# Side-chain mutations in a minibinder against a BrnT family toxin

Target, a bacterial BrnT family toxin: MQVEFDPAKDVRNIARHGVSWHSAAQFDWSSALEREDDRYDYGHRRFVALGLIAERVHVLVFTPGSHDGAVRVISLRRAEPHEARFYLGQI

Starting design, a 90-residue minibinder: SKEAQNAILEAQMKILAAQINTLDKIQDALEAAAKATGSEELKKAAEQVQSQADDLFEELVDVQFERQFLNIGNKKGQRAELAEFRRGAQ

Co-folded model of the target and the binder:
């Protein structure tokens, strides 16, 4: 999976959450829980996933990238404890 | 009350979704104009609008998770919330 993102936002995210968006390349899609957020009428398709990076639960918010097999990162952070418990209860 | 908190969070999500819809349409128009003119200024404007829409969507996801976890203590609501996530594509 190729990962695309805004470098300026990556710097901000590292400062806020301590997570580099380069880490999205190691997101474990095989065990991830994901959904398309289509409850509301957006202009573009957007998705949310809960999954593992280096055995830690993360929340990845993304949209399709510029070509097949790529994603553009909207947000990536470690899951809060209650979010991680939710994910672990699902698998 | 939990009912009032749920209503507030739902209203927040609806407002954010409408704002995101508007920004997505603006982004599309700016990208089309940038492509037609070759303008780097319009391309950068589209990127700034995309950035704003992305920030709002991140906020919407946070509100959505807050509402989900507000309802986890209710066993009936917990089942409904769990149905929203699916395993990823094969």
């Amino acid at each position: 999976m190729q990962v695309e993102f805004d470098p300026a936002k990556d710097v901000r995210n590292i400062a806020r959450h301590g997570v580099s968006w380069h880490s999205a390349a190691q997101f474990d899609w095989s065990s991830a829980l994901e959904r398309e957020d289509d409850r509301y009428d957006y202009g573009h398709r957007r998705f949310v996933a809960l999954g593992l990076i280096a055995e830690r639960v993360h929340v990845l918010v993304f949209t399709p990238g510029s070509h097949d097999g790529a994603v553009r990162v909207i947000s990536l952070r470690r899951a809060e404890p209650h979010e991680a418990r939710f994910y672990l209860g699902q698998i | 009350s939990k009912e009032a908190q749920n209503a507030i969070l739902e209203a927040q999500m609806k407002i954010l979704a409408a704002q995101i819809n508007t920004l997505d349409k603006i982004q599309d128009a700016l990208e089309a104009a940038a492509k037609a003119t070759g303008s780097e200024e319009l391309k950068k404007a589209a990127e700034q609008v995309q950035s704003q829409a992305d920030d709002l969507f991140e906020e919407l996801v946070d509100v959505q998770f807050e509402r989900q976890f507000l309802n986890i203590g209710n066993k009936k609501g917990q089942r409904a919330e769990l149905a929203e996530f699916r395993r990823g594509a094969q």

The binder's first helix lies along a target loop spanning Arg39 to His44. Its second helix crosses the target's strands, covering Val48, Val59 and Val61 and forming salt bridges with Lys9, Arg72 and Arg77. Its third helix and tail reach the target's Phe86 and the stretch from Ala32 to Arg35.

All structures and outcomes are computational predictions, and no effect on binding has been measured experimentally. Each round mutates the best design so far and is compared with it.

## Round 1: Phe85 to Tyr

Mutating Phe85 to Tyr in the binder's tail is expected to make little difference, and the starting design stays. The phenylalanine nestles among the target's Leu33, Glu34, Arg35, Val48, Leu50 and Phe86. Tyrosine, with its added hydroxyl, keeps only Phe86, a loss that the outcome does not reflect.

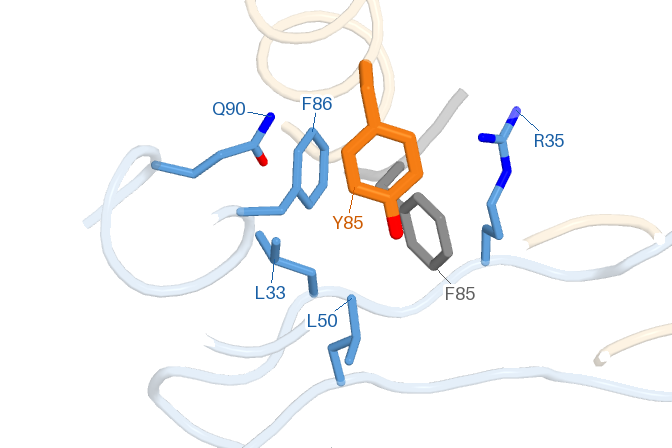
Phe85 to Tyr near target Leu33, Arg35, Leu50 and Phe86, with the old binder laid onto the new pose (old side chain gray, new orange, target residues blue). These views use one predicted model apiece and draw its polar contacts as dashes; the discussion ignores those that don't recur across predictions.

## Round 2: Gln50 to Ala and Phe85 to Tyr

Combining Gln50 to Ala in helix 2 with Phe85 to Tyr is inferior by the score, and both are dropped. Gln50 rests against the target's Arg72, which alanine cannot reach. Tyr85 here touches the target's Leu33, Arg35 and Leu50. Since the tyrosine alone is neutral, shortening Gln50 is the likelier cause.

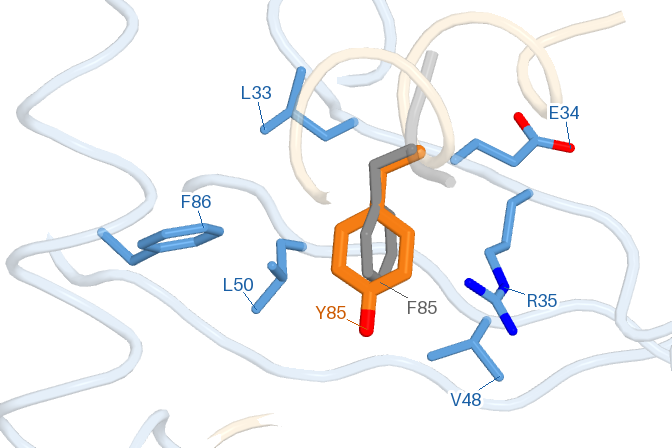
Phe85 to Tyr beside target Leu33, Glu34, Arg35, Val48, Leu50 and Phe86.

## Round 3: Gln78 to Tyr and Glu84 to Ala

Gln78 to Tyr and Glu84 to Ala, both in helix 3, are together expected to help, and they are carried forward. Gln78 has no lasting contact with the target. Tyrosine lays its ring against the target's Phe86 and Gly89 and hydrogen-bonds to the backbone of Phe86 and Gln90. Ala84 gives up a salt bridge to the target's Arg35, and the binder's Phe85 slips away from target Val48 and Leu50. This round alone cannot divide the credit.

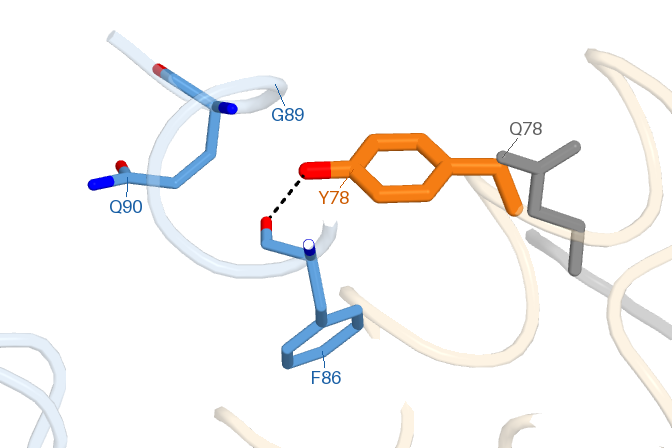
Gln78 to Tyr beside target Phe86, Gly89 and Gln90.

## Round 4: Tyr78 to Gln

Reverting Tyr78 to Gln is expected to hurt, so the tyrosine stays. Glutamine loses the ring contacts and both backbone hydrogen bonds, although the binder's Phe85 regains target Val48 and Leu50. With Ala84 present in both designs, this isolates a benefit from Tyr78, probably because it offers both a broad surface and a hydrogen-bonding group.

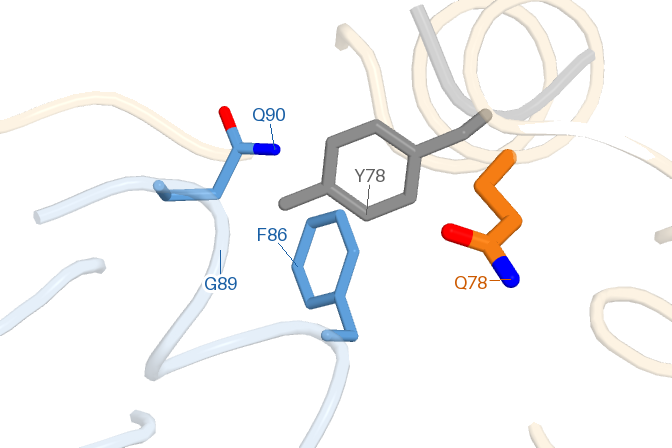
Tyr78 to Gln near target Phe86, Gly89 and Gln90.

## Round 5: Asp55 to Lys and Phe69 to Gln

With Asp55 to Lys and Phe69 to Gln in helix 2, the design is far inferior by the score and is discarded. It can no longer be placed reliably on the target. Beforehand, Asp55 pairs with the target's Lys9, and Phe69 leans on the target's His82. Lysine could turn that attraction into repulsion, while glutamine removes a nonpolar surface, so either may be responsible.

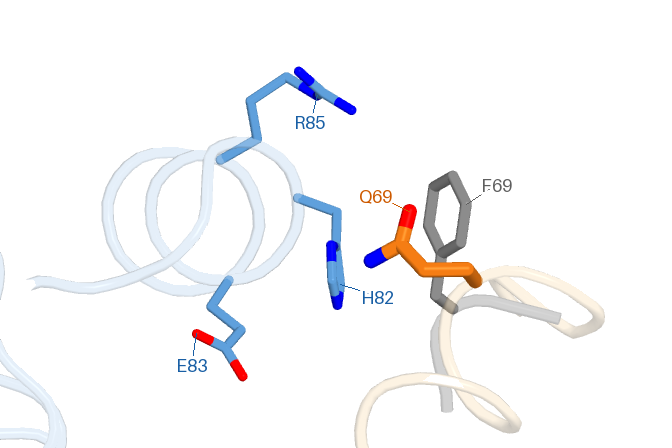
Phe69 to Gln near target His82, Glu83 and Arg85, with the variant laid onto the earlier design's pose.

## Round 6: Phe69 to Met

Phe69 to Met leaves the score about level and is not adopted. Methionine keeps the contact with the target's His82, suggesting that a flexible nonpolar side chain can stand in for the ring. Nearby, the binder's Tyr78 exchanges its hydrogen bond to target Gln90 for contact with Ile91.

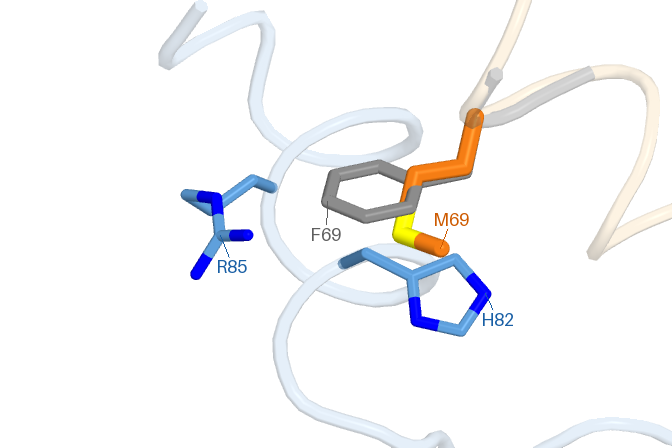
Phe69 to Met beside target His82 and Arg85.

## Round 7: Met13 to Ala and Phe85 to Gln

Met13 to Ala in helix 1, together with Phe85 to Gln, is expected to hurt, and neither is kept. Ala13 still touches the target's Tyr40, but Gln85 loses its hold on the target's Leu33, Glu34, Arg35 and Phe86. The binder shifts, and its Phe65 leaves target Val48. A polar amide plausibly suits this greasy patch poorly, though Ala13 may share the blame.

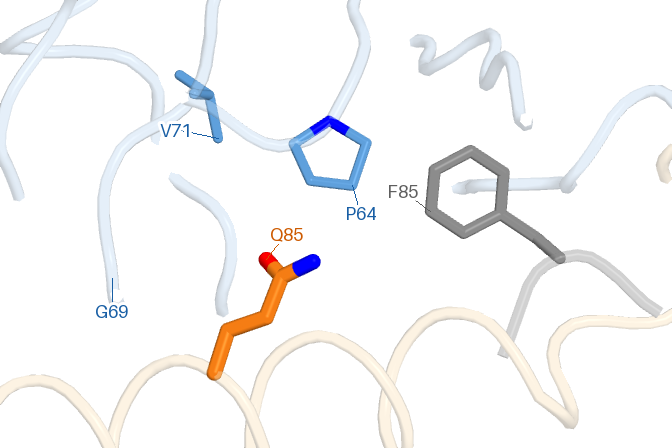
Phe85 to Gln with target Pro64, Gly69 and Val71, the old binder being laid onto the new pose.

## Round 8: Ala53 to Thr and Glu58 to Asp

The helix 2 pair Ala53 to Thr and Glu58 to Asp is expected to hurt greatly and is rejected. The variant has no dependable placement, so its contacts are unknown. In the best design so far, Ala53 grazes the target's Arg46, and Glu58 hydrogen-bonds to the target's Ser75. Branched threonine may crowd the interface, and aspartate may hold its charge awkwardly close to the helix. Both also favor helices less than the residues they replace.

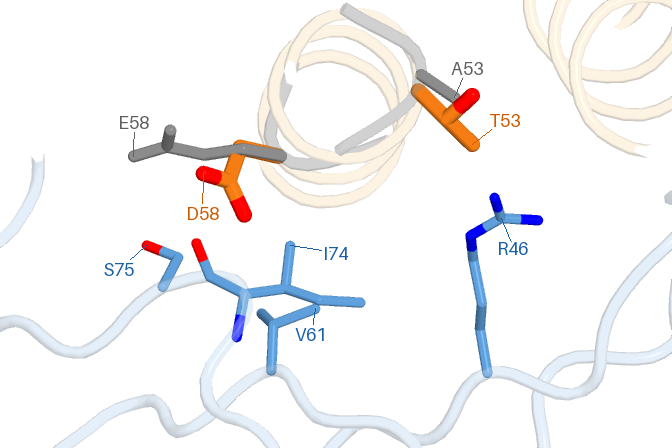
Glu58 to Asp and Ala53 to Thr near target Arg46, Val61, Ile74 and Ser75, with the variant laid onto the earlier design's pose.

## Round 9: Gln68 to Met

Gln68 to Met, late in helix 2, is superior by the score and joins the best design so far. Both side chains touch the target's Phe86, but methionine's nonpolar, sulfur-containing chain is probably a better partner for the ring than an amide is. The binder's Phe69 also gains target Glu83 and Phe86, while its Tyr78 trades the hydrogen bond to target Gln90 for contact with Ile91.

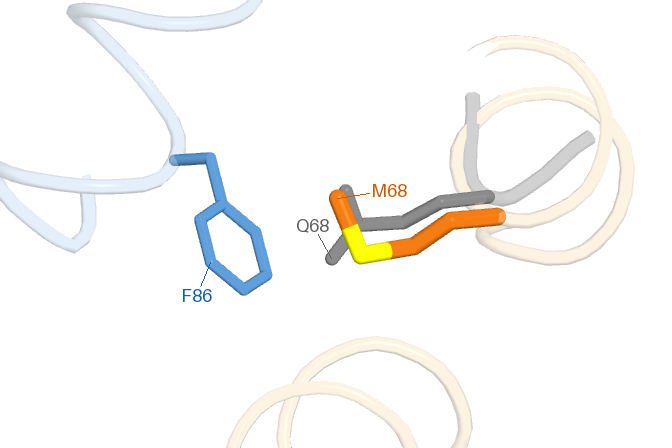
Gln68 to Met beside target Phe86.

## Round 10: Phe85 to Trp

No real change is expected from Phe85 to Trp, so phenylalanine remains. The larger ring keeps the existing contacts and extends to the target's Val48 and Leu50. The binder's Glu81 gains a salt bridge to target Arg35, but its Gln64 loses a hydrogen bond to that arginine and its Leu82 leaves target Phe86. These gains and losses may cancel.

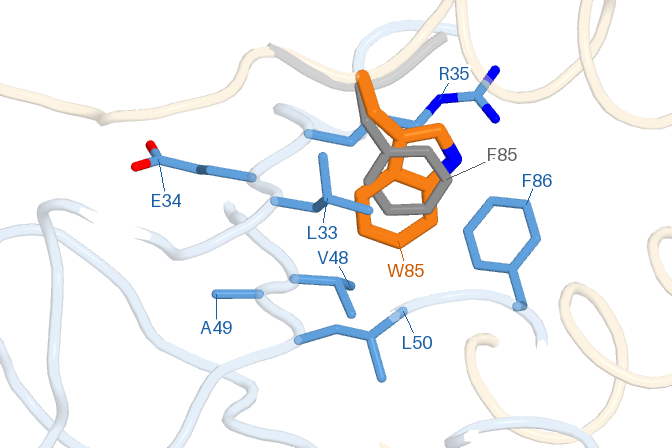
Phe85 to Trp among target Leu33, Glu34, Arg35, Val48, Leu50 and Phe86.

## Round 11: Glu58 to Ala

Glu58 to Ala is roughly equal by the score and is not taken up. Alanine loses the hydrogen bond to the target's Ser75 and only brushes Ile74 and Ser75. That bond therefore seems dispensable, and the result of round 8 more likely reflects Thr53, a problem specific to Asp58, or their combination.

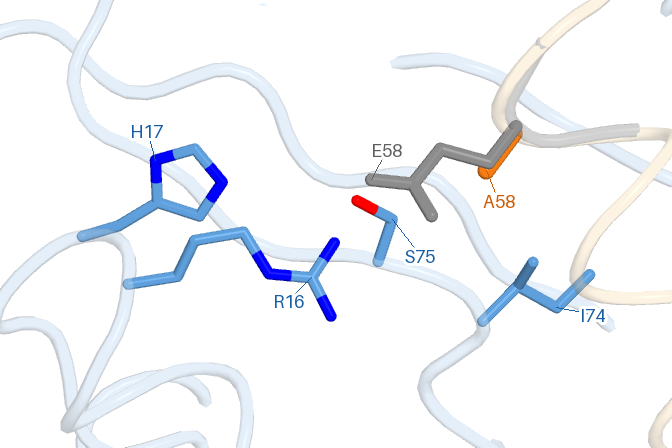
Glu58 to Ala near target Arg16, His17, Ile74 and Ser75.

## Round 12: Met68 to Arg

Changing Met68 to Arg is expected to hurt severely, and methionine is retained. Arginine fails to keep the contact with the target's Phe86, and the binder moves. Its Arg86 and Gly88 lose their backbone hydrogen bonds to the target's Glu34 and Ala32, respectively. With methionine ahead of both glutamine and arginine, this position appears to prefer a nonpolar side chain.

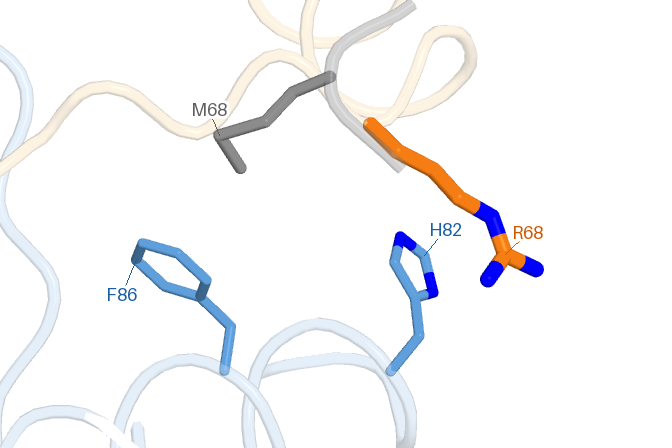
Met68 to Arg near target His82 and Phe86.

## Round 13: Asp62 to Glu and Phe85 to Trp

Pairing Asp62 to Glu in helix 2 with Phe85 to Trp has little expected effect, and neither advances. Glu62 preserves the salt bridge to the target's Arg77 but comes close to the like charge of target Glu83. Trp85 again reaches the target's Val48 and Leu50, with much the same exchange of neighboring contacts as in round 10.

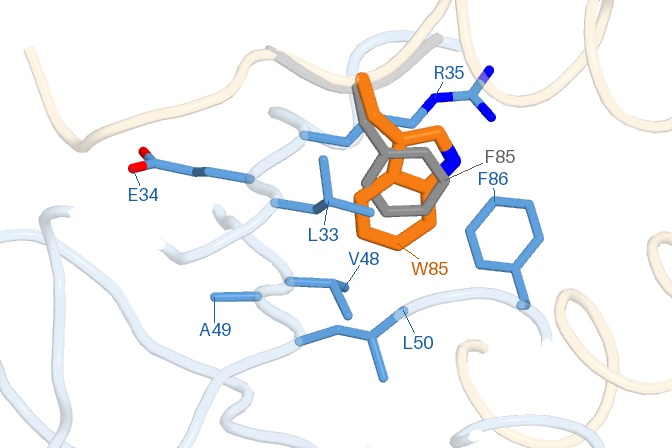
Phe85 to Trp, in the Glu62 variant, among target Leu33, Arg35, Val48, Leu50 and Phe86.

## Round 14: Met13 to Ile

The score hardly moves with Met13 to Ile, so methionine stays. Isoleucine also lies against the target's Tyr40, although the binder's Lys14 loses touch with that ring. Either nonpolar shape seems adequate here.

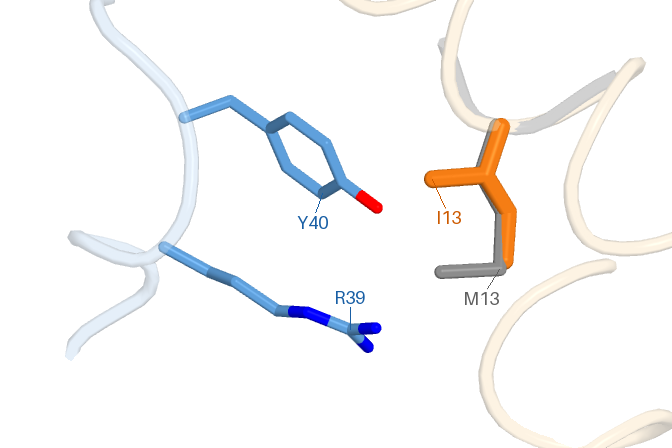
Met13 to Ile beside target Arg39 and Tyr40.

## Round 15: Asn21 to Ser and Phe85 to Trp

Asn21 to Ser in helix 1, combined with Phe85 to Trp, is expected neither to help nor to hurt, and both are left out. Asn21 hydrogen-bonds to the backbone of the target's Asp41, whereas the shorter serine merely skims Asp41 and Tyr42. Trp85 repeats the contacts it makes when neutral on its own, so the lost bond probably matters little.

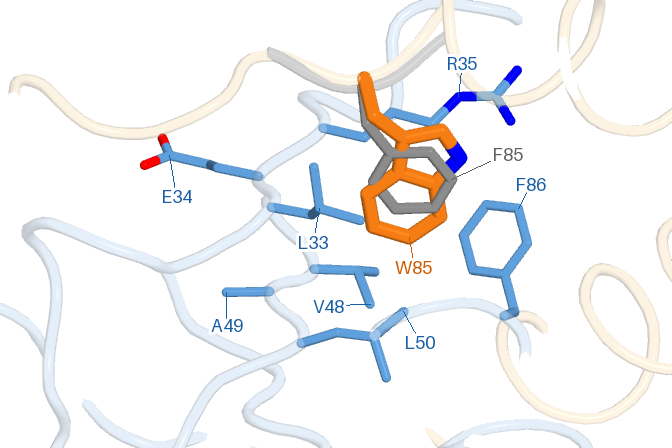
Phe85 to Trp, in the Ser21 variant, among target Leu33, Arg35, Val48, Leu50 and Phe86.

## Round 16: Lys76 to Glu

Lys76 to Glu in helix 3 is about even by the score and is not kept. Neither side chain engages the target, which likely explains why reversing the charge is tolerated.

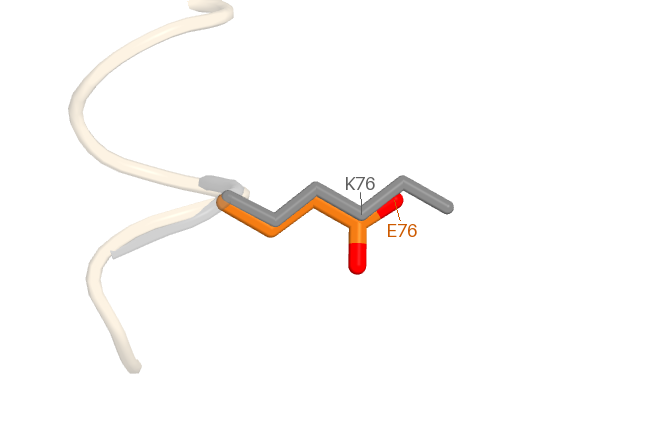
Lys76 to Glu, with no target residue close enough to be drawn.

## Round 17: Asp62 to Glu

On its own, Asp62 to Glu is expected to change little, and aspartate remains. Both acids pair with the target's Arg77. The longer glutamate again approaches the target's Glu83, with no evident net cost.

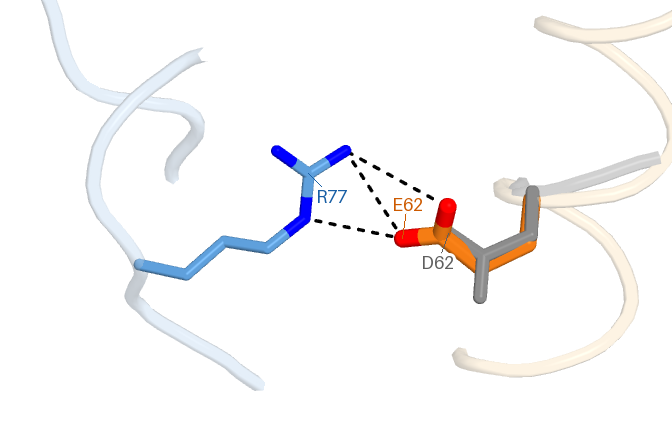
Asp62 to Glu beside target Arg77.

## The resulting design

The best design overall comes from round 9 and carries Gln68 to Met, Gln78 to Tyr and Glu84 to Ala. It is far superior to the start by the score, and its interface is predicted with confidence.

Final design: SKEAQNAILEAQMKILAAQINTLDKIQDALEAAAKATGSEELKKAAEQVQSQADDLFEELVDVQFERMFLNIGNKKGYRAELAAFRRGAQ

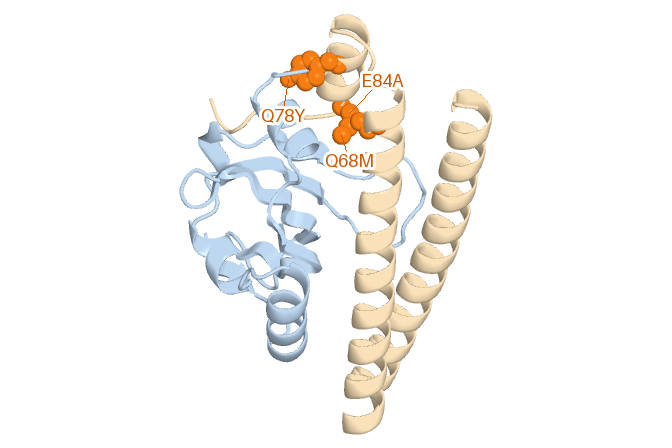
The final complex, with the target pale blue, the binder pale orange and the side chains that differ from the start as orange spheres.

## What this target wants from a binder

The predictions favor nonpolar cover around the target's Phe86. Methionine at binder position 68 and tyrosine at 78 bring the clearest benefits, with the tyrosine also bonding to the target backbone. Position 69 accepts phenylalanine or methionine. Position 85 accepts phenylalanine, tyrosine or tryptophan, with no predicted gain from the extra bulk.

The modeled interface also rests on the binder's Phe57, Val61 and Phe65 over the target's strands, and on its Asp24 and Asp54 facing target Arg46 and Arg72, though none of these is varied. Binder Asp55 pairs with target Lys9, and either acid at 62 serves for target Arg77. Gln50 appears worth keeping, while positions 13, 21, 58 and 76 each tolerate a replacement.

The predictions most clearly disfavor arginine at 68, and they also rank glutamine lower at 68 and 78. Lys55 with Gln69, Thr53 with Asp58, and Ala13 with Gln85 are unfavorable as pairs, with the share of each mutation unresolved.